Designing an antibody Fv against a nuclear transport factor 2 family protein

The target is a nuclear transport factor 2 family protein from Pseudomonadota.

Target sequence: MQIQNHSDAVLIRTARAAQTAAIATGDFQAVASFWTEDITVRRALGQAVQGVKEALAALQPDDASVVPLVYQRETESVDVSADGLLAFEVGRWVGHPGEVQASPVIGGRYAAQWVKQDGRWRIRAEIFVALGKT

Starting Fv, numbered sequentially along the heavy (H:) and light (L:) chains: VH: EVQLVESGGGLVQPGGSLRLSCAASGFTSSNKYSHWVRQAPGKGLEWVAYINAKYGETSYADSVKGRFTISADTSKNTAYLQMNSLRAEDTAVYYCARESSSGWFIDFIAYWGQGTLVTVSS VL: DIQMTQSPSSLSASVGDRVTITCRASQSIDFYLAWYQQKPGKAPKLLIYSALLLLSGVPSRFSGSGSGTDFTLTISSLQPEDFATYYCQQSEEYPLTFGQGTKVEIK

Co-folded model of the target and the binder:
């Protein structure tokens, strides 16, 4: 029986990609499953959010007059703590109007703190910075 | 459908008071900033004040500081502007405005009411 | 306070013209810039947010560019409904400040 092993860095890259896909499909319950309850986010061009309730509200449009950007995030590196319970992710992000095939209109970089809770990696904190057109 | 409706404008003498209301409907969250922006007749736009209803955080333009007070009632989805010690230069159409976001990275002022006229003259 | 200076204050143009309006901030505002259209007796209407991003439902003939201190609103082919006053607005810091406006009139 062959056992497939995944490093913590691979698990975090996979979780980031899965969360990105859940955002794109509007599966906000799935999106929230990747956060700790006390998630904090410094948004790129918006107010910071604290906690899952605020983070979910920031993802949901107030009406249909705002076409949300489709965000892509790509992990560049993951550093895992010696005890395997904390991680530091750095990556880049881009925003596409309406769909990923459209040319990106804005992008930048991000950093995130991950924590391992009950054997699962969850995001505790994120910082996003807008750097302009990519 | 989201709406912002201002009320409470009218004619008042210098030194008088008025209370403006901004009733919001169709919004899914009260976490975003609400703003008052005014426009004197034939002039440009001037930001007046904001409130973050969740935290009670407020800020005011220097021209109104100490005379105007912004507040909110989250149970009624309504923001208020109490205007005291009114002056002729406060004559303007007062708009309430509210932020929206483009997903979770970017906020901006997207929604504006129709405005309510405040005239301060003797 | 961050001062926003628009140029020109007014312009006359014909339907089909390319119109360019500029906005200069007294210090860097990164991408914290919005463009509004206002017609007489109406509230401002948002066109462009974050300097670059077109609000849904705004015609594609409108575009925004710039970052830092210098920003441009472009109308690629002016239409009859585009005759209005246009304002830029920064949100990098409070107080929020607007440009003085650019009135686009029928030639």
């Amino acid at each position: 029986m062959q056992i497939q092993n995944h490093s913590d860095a691979v698990l975090i890259r996979t979780a980031r990609a899965a969360q990105t896909a859940a955002i794109a499909t509007g599966d906000f319950q799935a999106v929230a499953s990747f956060w700790t309850e006390d998630i904090t986010v410094r948004r790129a061009l918006g107010q910071a959010v604290q906690g899952v309730k605020e983070a979910l509200a920031a993802l949901q449009p107030d009406d249909a007059s705002v076409v949300p950007l489709v965000y892509q995030r790509e992990t560049e590196s993951v550093d895992v703590s010696a005890d395997g319970l904390l991680a530091f992710e750095v990556g880049r992000w881009v925003g596409h109007p309406g769909e990923v095939q459209a040319s990106p209109v804005i992008g930048g970089r991000y950093a995130a703190q991950w924590v391992k809770q009950d054997g699962r990696w969850r995001i505790r904190a994120e910082i996003f910075v807008a750097l302009g057109k990519t | 459908e989201v709406q912002l409706v201002e009320s409470g404008g009218g004619l008042v003498q210098p030194g008088g008071s008025l209370r403006l209301s901004c009733a919001a409907s169709g919004f899914t969250s009260s976490n975003k900033y609400s703003h008052w922006v005014r426009q004197a007749p034939g002039k440009g736009l001037e930001w007046v004040a904001y409130i973050n209803a969740k935290y009670g955080e407020t800020s005011y333009a220097d021209s109104v500081k100490g005379r105007f007070t912004i507040s909110a009632d989250t149970s009624k989805n309504t923001a208020y502007l109490q205007m005291n010690s009114l002056r002729a230069e406060d004559t303007a159409v007062y708009y309430c405005a509210r932020e929206s976001s483009s997903g979770w990275f970017i906020d901006f002022i997207a929604y504006w009411g129709q405005g309510t006229l405040v005239t301060v003259s003797s | 306070d961050i001062q926003m200076t628009q140029s020109p204050s007014s312009l006359s143009a014909s339907v089909g013209d390319r119109v360019t309006i500029t906005c200069r901030a007294s210090q860097s505002i990164d991408f914290y810039l919005a463009w509004y259209q206002q017609k007489p007796g109406k509230a401002p209407k948002l066109l462009i947010y974050s300097a670059l991003l077109l609000l849904s439902g705004v015609p594609s003939r409108f575009s925004g560019s710039g970052s830092g201190t210098d920003f441009t609103l472009t109308i690629s082919s002016l239409q009859p409904e585009d005759f209005a006053t246009y304002y830029c607005q920064q949100s990098e810091e409070y107080p929020l400040t607007f440009g003085q406006g650019t009135k686009v009139e029928i030639k």

Every structure and binding outcome here is a computed prediction, not a measurement.

Against the starting design, the variant with H:Tyr55Leu and L:Leu53Phe likely loses on binding. Originally, H:Tyr55 lies against target Glu54 and hydrogen bonds to it, while L:Leu53 rests on target Val105. Leucine cannot make that bond and phenylalanine needs more room, but the variant has no reliable modelled position, and neither substitution can be blamed alone. The starting design remains the current lead.

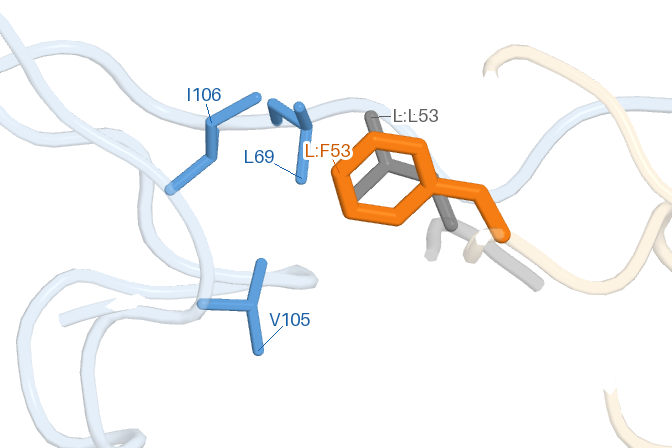
L:Leu53Phe is shown with target Leu69, Val105 and Ile106, with the old side chain gray, the new one orange and the target residues blue. Throughout, dashed lines are the polar contacts of just the one model drawn; the text goes by what most predictions agree on, which may be fewer bonds.

Checked in silico, H:Phe105Leu looks like an upgrade and is carried forward. In CDR-H3, the third heavy-chain binding loop, the phenylalanine sits among the target aromatics Tyr71, Trp93 and Phe128. Leucine keeps these neighbors and also touches target Arg43, while its backbone hydrogen bonds shift from target Leu45 and Gly46 to Ala44 and Leu45. A smaller hydrophobic side chain may fit this pocket more comfortably than a rigid ring.

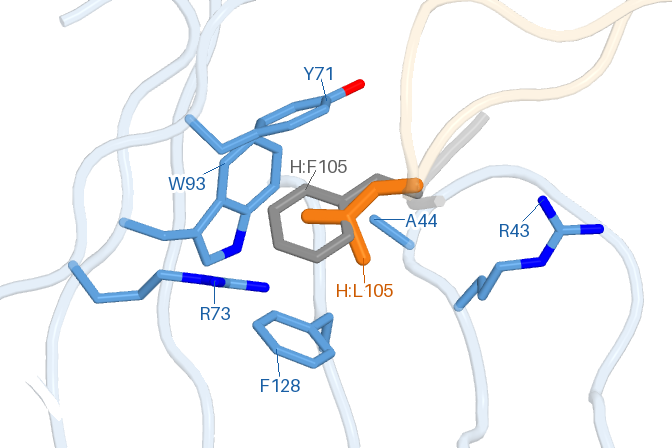
H:Phe105Leu is shown among target Arg43, Ala44, Tyr71, Arg73, Trp93 and Phe128.

According to the prediction, the L:Tyr32Arg variant binds better than the current lead, so the arginine is kept. Both residues at this CDR-L1 position lean on target Leu45 and hydrogen bond to the backbone of target Ala44, so the local contacts do not explain the gain. Elsewhere, H:Leu105 adds a backbone bond to target Gly46 and H:Phe108 meets target Val66, while H:Thr28 loses a bond to target Pro61.

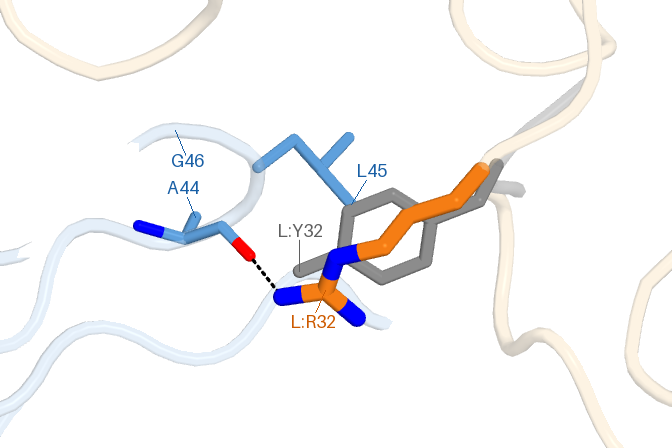
L:Tyr32Arg is shown beside target Ala44, Leu45 and Gly46.

With H:Asp107Leu present, the binder's hold is predicted to loosen greatly, and the substitution is dropped. This CDR-H3 aspartate forms a salt bridge with target Arg43, pairs its backbone with target Leu45 and lies against target Gly46. Leucine gives all of that up for a contact with target Gln47. Leaving the target arginine without its opposite charge probably accounts for much of the cost.

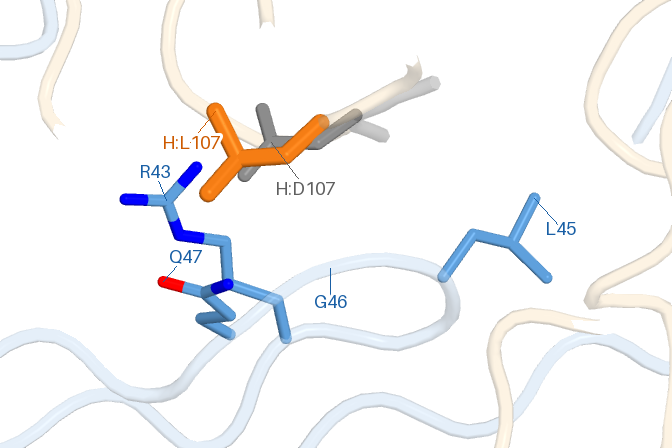
H:Asp107Leu is shown with target Arg43, Leu45, Gly46 and Gln47.

For H:Trp104Pro together with H:Leu105Ile, predicted binding goes far down, and neither is kept. The tryptophan fills a hydrophobic site lined by target Trp35, Val41, Ala55, Ala58, Leu59 and Tyr71. Proline is much smaller and restricts the backbone, while isoleucine branches closer to the backbone than leucine does. Either could disrupt the loop tip, but the variant cannot be placed on the target with confidence.

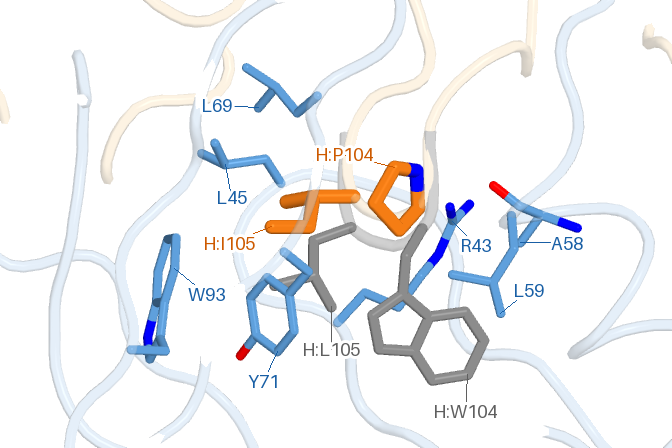
H:Trp104Pro and H:Leu105Ile are shown with target Arg43, Leu45, Ala58, Leu59, Tyr71 and Trp93.

Against the current lead, the pair H:Lys32Arg and H:Tyr55Arg likely wins on binding, and both are carried forward. In CDR-H1, H:Lys32 only grazes target Asp62, whereas arginine forms a salt bridge with it and hydrogen bonds to the target backbone at Ala57 and Gln60. In CDR-H2, H:Arg55 replaces simple contact with target Glu54 by a salt bridge and bonds to the backbone of target Ala48. Arginine's broad, charged end suits both carboxylates and backbone carbonyls, though the credit cannot be divided between the substitutions.

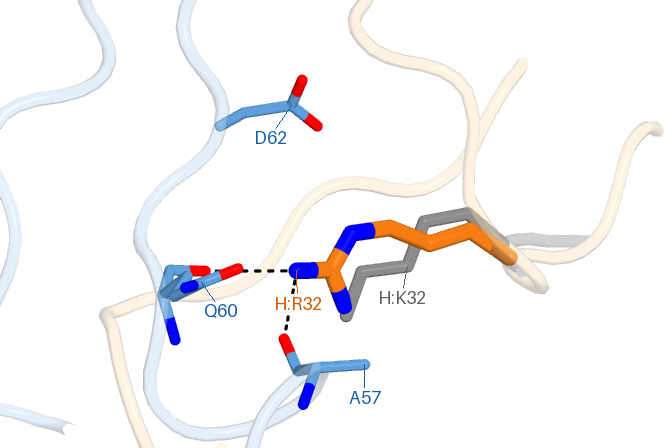
H:Lys32Arg is shown with target Ala57, Gln60 and Asp62.

Checked in silico, H:Leu105Lys looks like a severe downgrade, so leucine stays. The leucine nestles against target Arg43, Tyr71, Trp93 and Phe128, while the lysine variant yields no dependable bound structure. A plausible reason is that burying a positive charge in a largely nonpolar pocket is costly, especially beside an arginine.

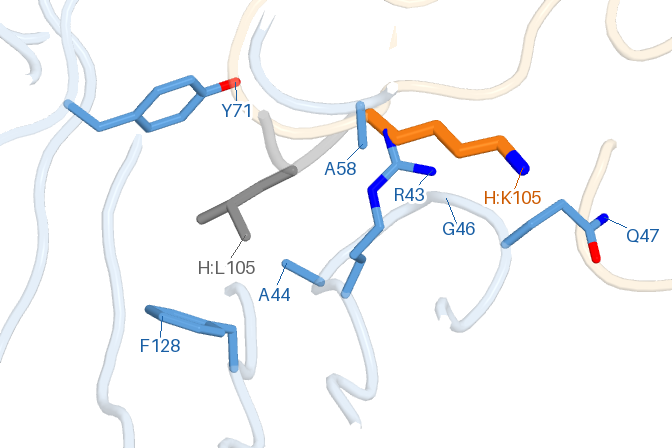
H:Leu105Lys is overlaid on the earlier design's pose, near target Arg43, Ala44, Tyr71 and Phe128.

According to the prediction, the H:Tyr111Leu variant binds about as well as the current lead, which is retained. The tyrosine, at the end of CDR-H3, touches target Val66, while leucine makes no lasting target contact. That contact seems dispensable, although other shifts could mask its loss: H:Tyr33 gains a hydrogen bond to target Gln47 as H:Ser100 loses one to target Asp62.

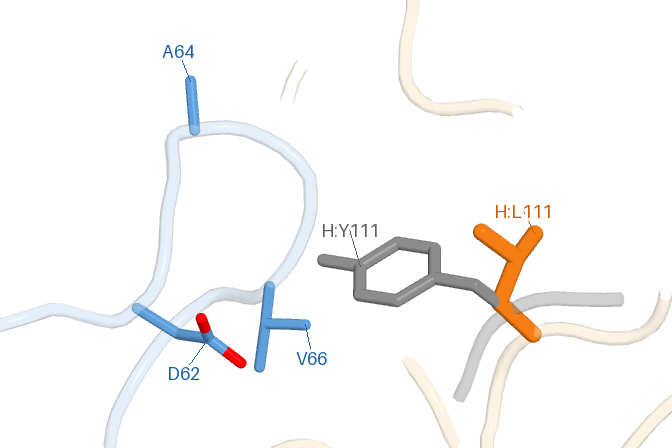
H:Tyr111Leu is shown with target Asp62, Ala64 and Val66.

With H:Thr28Arg present, the binder's grip is expected to stay much the same, and the substitution is not adopted. The CDR-H1 threonine brushes target Asp62 and Asp63. Arginine hydrogen bonds to the backbone of target Pro61 but forms no salt bridge with either aspartate. The new bond may only just repay the cost of ordering a long, flexible side chain.

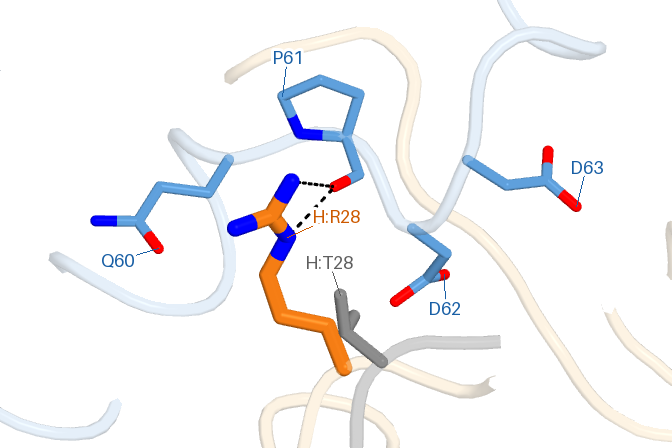
H:Thr28Arg is shown with target Gln60, Pro61, Asp62 and Asp63.

For L:Phe31Gln, predicted binding goes down, so phenylalanine stays. Its ring, in CDR-L1, covers a target patch formed by Leu45, Ala130, Leu131 and Gly132. Glutamine only skims this area and no longer reaches target Leu45. A polar amide is probably a poor replacement for a broad hydrophobic face here.

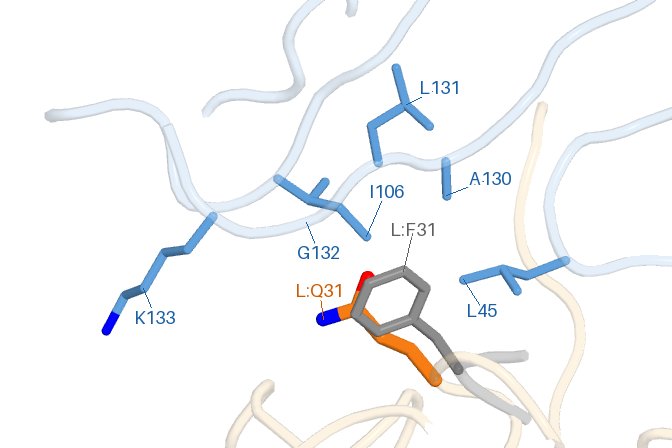
L:Phe31Gln is shown with target Leu45, Ile106, Ala130, Leu131, Gly132 and Lys133.

Against the current lead, H:Gly103Leu likely loses on binding and is set aside. The CDR-H3 glycine makes only glancing contacts, while leucine presses against target Val66, Pro68 and Leu69, and its loop neighbors gain contacts too. However, H:Arg32 loses its bonds to the target backbone at Ala57 and Gln60, and H:Ser100 loses its bond to target Asp62. The added bulk seems to displace interactions worth more than those it creates.

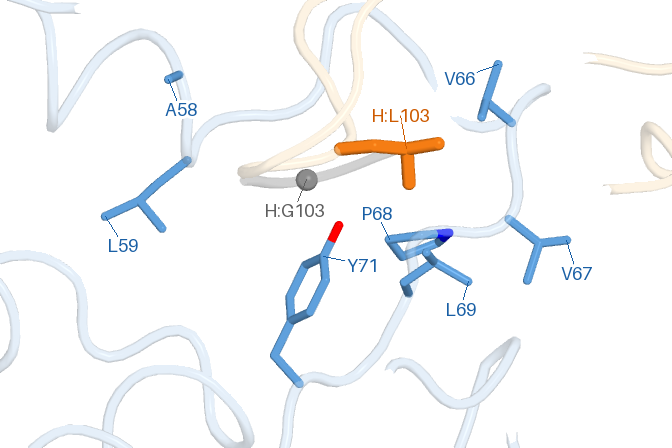
H:Gly103Leu is shown with target Ala58, Leu59, Val66, Pro68, Leu69 and Tyr71.

Checked in silico, H:Asp107Ser looks like a large downgrade, and aspartate stays. Serine preserves the backbone bond to target Leu45 but loses the salt bridge to target Arg43 and the contacts with target Gly46 and Gln47. Since a small polar residue fares badly just as leucine does, the negative charge is probably what matters.

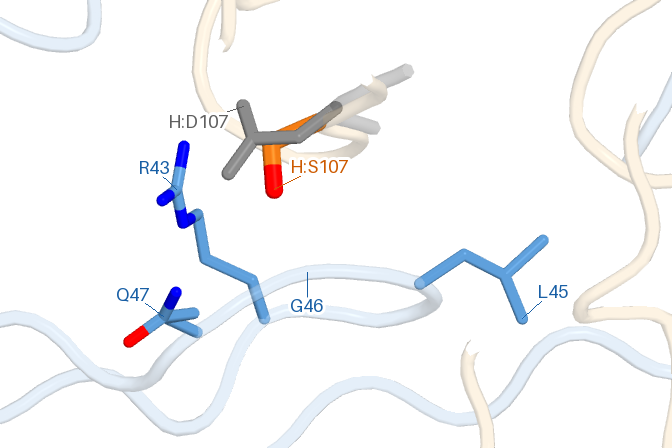
H:Asp107Ser is shown with target Arg43, Leu45, Gly46 and Gln47.

According to the prediction, the variant with H:Ser100Val and H:Phe108Pro binds far worse than the current lead and is discarded. Valine trades the serine's hydrogen bond to target Asp62 for packing against that residue and target Val66. Proline loses the phenylalanine's faint contact with target Val66. Next door, H:Asp107 lets go of target Leu45 and Gly46, which suggests a distorted CDR-H3, though neither substitution is tested alone.

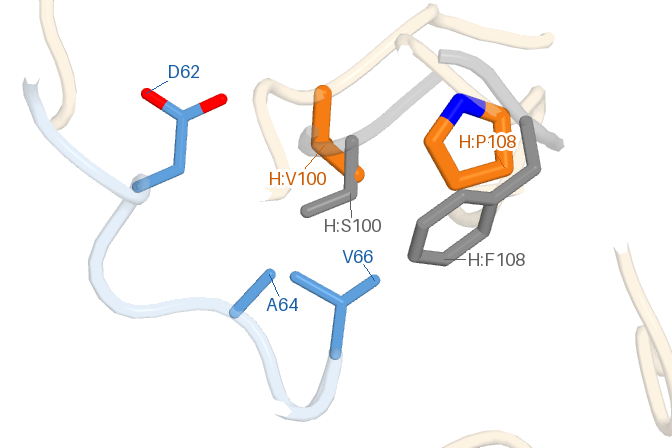
H:Ser100Val and H:Phe108Pro are shown with target Asp62, Ala64 and Val66.

With H:Ser100Val and H:Gly103Ala present, the binder's hold is predicted to loosen, so the current lead stands. Valine again touches target Asp62 without hydrogen bonding to it. Alanine turns the glycine's light touch on target Tyr71 into a backbone hydrogen bond. The cost may come from the lost serine hydroxyl, the lost glycine flexibility, or both.

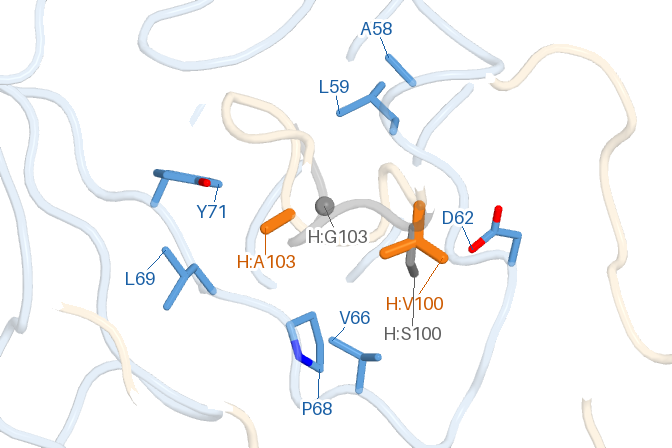
H:Ser100Val and H:Gly103Ala are shown with target Ala58, Leu59, Asp62, Val66 and Tyr71.

For H:Asp107Leu, now made in a design carrying H:Arg32 and H:Arg55, predicted binding again falls sharply, and aspartate is retained. This time leucine keeps the backbone bond to target Leu45 and lies against target Arg43, Gly46 and Gln47. Occupying the site apparently cannot replace the salt bridge, even with new charge pairs elsewhere.

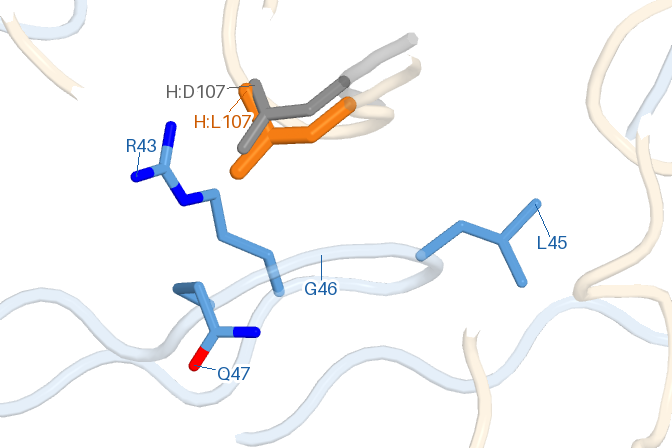
H:Asp107Leu is shown beside target Arg43, Leu45, Gly46 and Gln47.

Against the current lead, the pair H:Asn52Phe and H:Ala110His likely wins on binding, and both are kept. In CDR-H2, the asparagine has no persistent target contact, whereas phenylalanine rests against target Glu54. Neither H:Ala110 nor H:His110, in CDR-H3, steadily touches the target. Elsewhere, H:Lys54 meets target Glu54 and H:Arg98 gains a salt bridge with target Asp62, although hydrogen bonds to target Ala48 and Leu69 are lost. The new ring could be responsible, but so could an indirect effect of histidine on the loop.

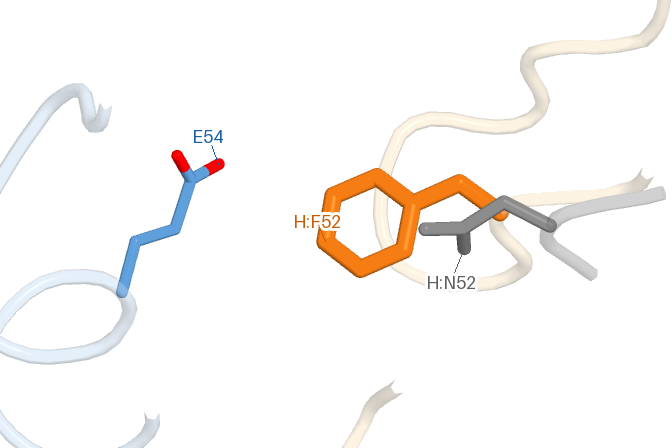
H:Asn52Phe is shown with target Glu54.

This variant is the best design overall. It carries H:Lys32Arg, H:Asn52Phe, H:Tyr55Arg, H:Phe105Leu, H:Ala110His and L:Tyr32Arg, has a confidently modelled interface, and is predicted to bind far better than the starting design.

Final Fv: VH: EVQLVESGGGLVQPGGSLRLSCAASGFTSSNRYSHWVRQAPGKGLEWVAYIFAKRGETSYADSVKGRFTISADTSKNTAYLQMNSLRAEDTAVYYCARESSSGWLIDFIHYWGQGTLVTVSS VL: DIQMTQSPSSLSASVGDRVTITCRASQSIDFRLAWYQQKPGKAPKLLIYSALLLLSGVPSRFSGSGSGTDFTLTISSLQPEDFATYYCQQSEEYPLTFGQGTKVEIK

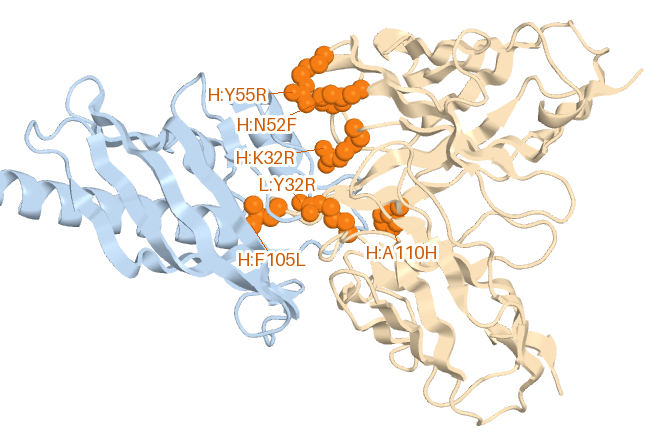
The whole final complex is shown with the target pale blue, the binder pale orange and the side chains that differ from the start as orange spheres.

The predictions favor a binder centered on CDR-H3. They favor a large aromatic at H:Trp104, although its only replacement comes in a pair, and leucine over phenylalanine or lysine at H:105, in the pocket of target Tyr71, Trp93 and Phe128. The best-supported preference is for negatively charged H:Asp107 opposite target Arg43.

Around this core, they favor positive residues that reach the target's acids, with H:Arg32 at Asp62 and H:Arg55 at Glu54. These arginines are supported only as a pair, as are H:Phe52 and H:His110. On the light chain, they favor hydrophobic L:Phe31 and the arginine at L:32, both against target Leu45. The substitutions tried at H:Thr28 and H:Tyr111 make little predicted difference.

The predictions argue against removing the charge at H:107, burying a charge at H:105, adding bulk at H:Gly103 or making L:31 polar. Less certainly, because the evidence comes from pairs, they also disfavor proline at H:104 or H:108 and the loss of the hydroxyl at H:Ser100.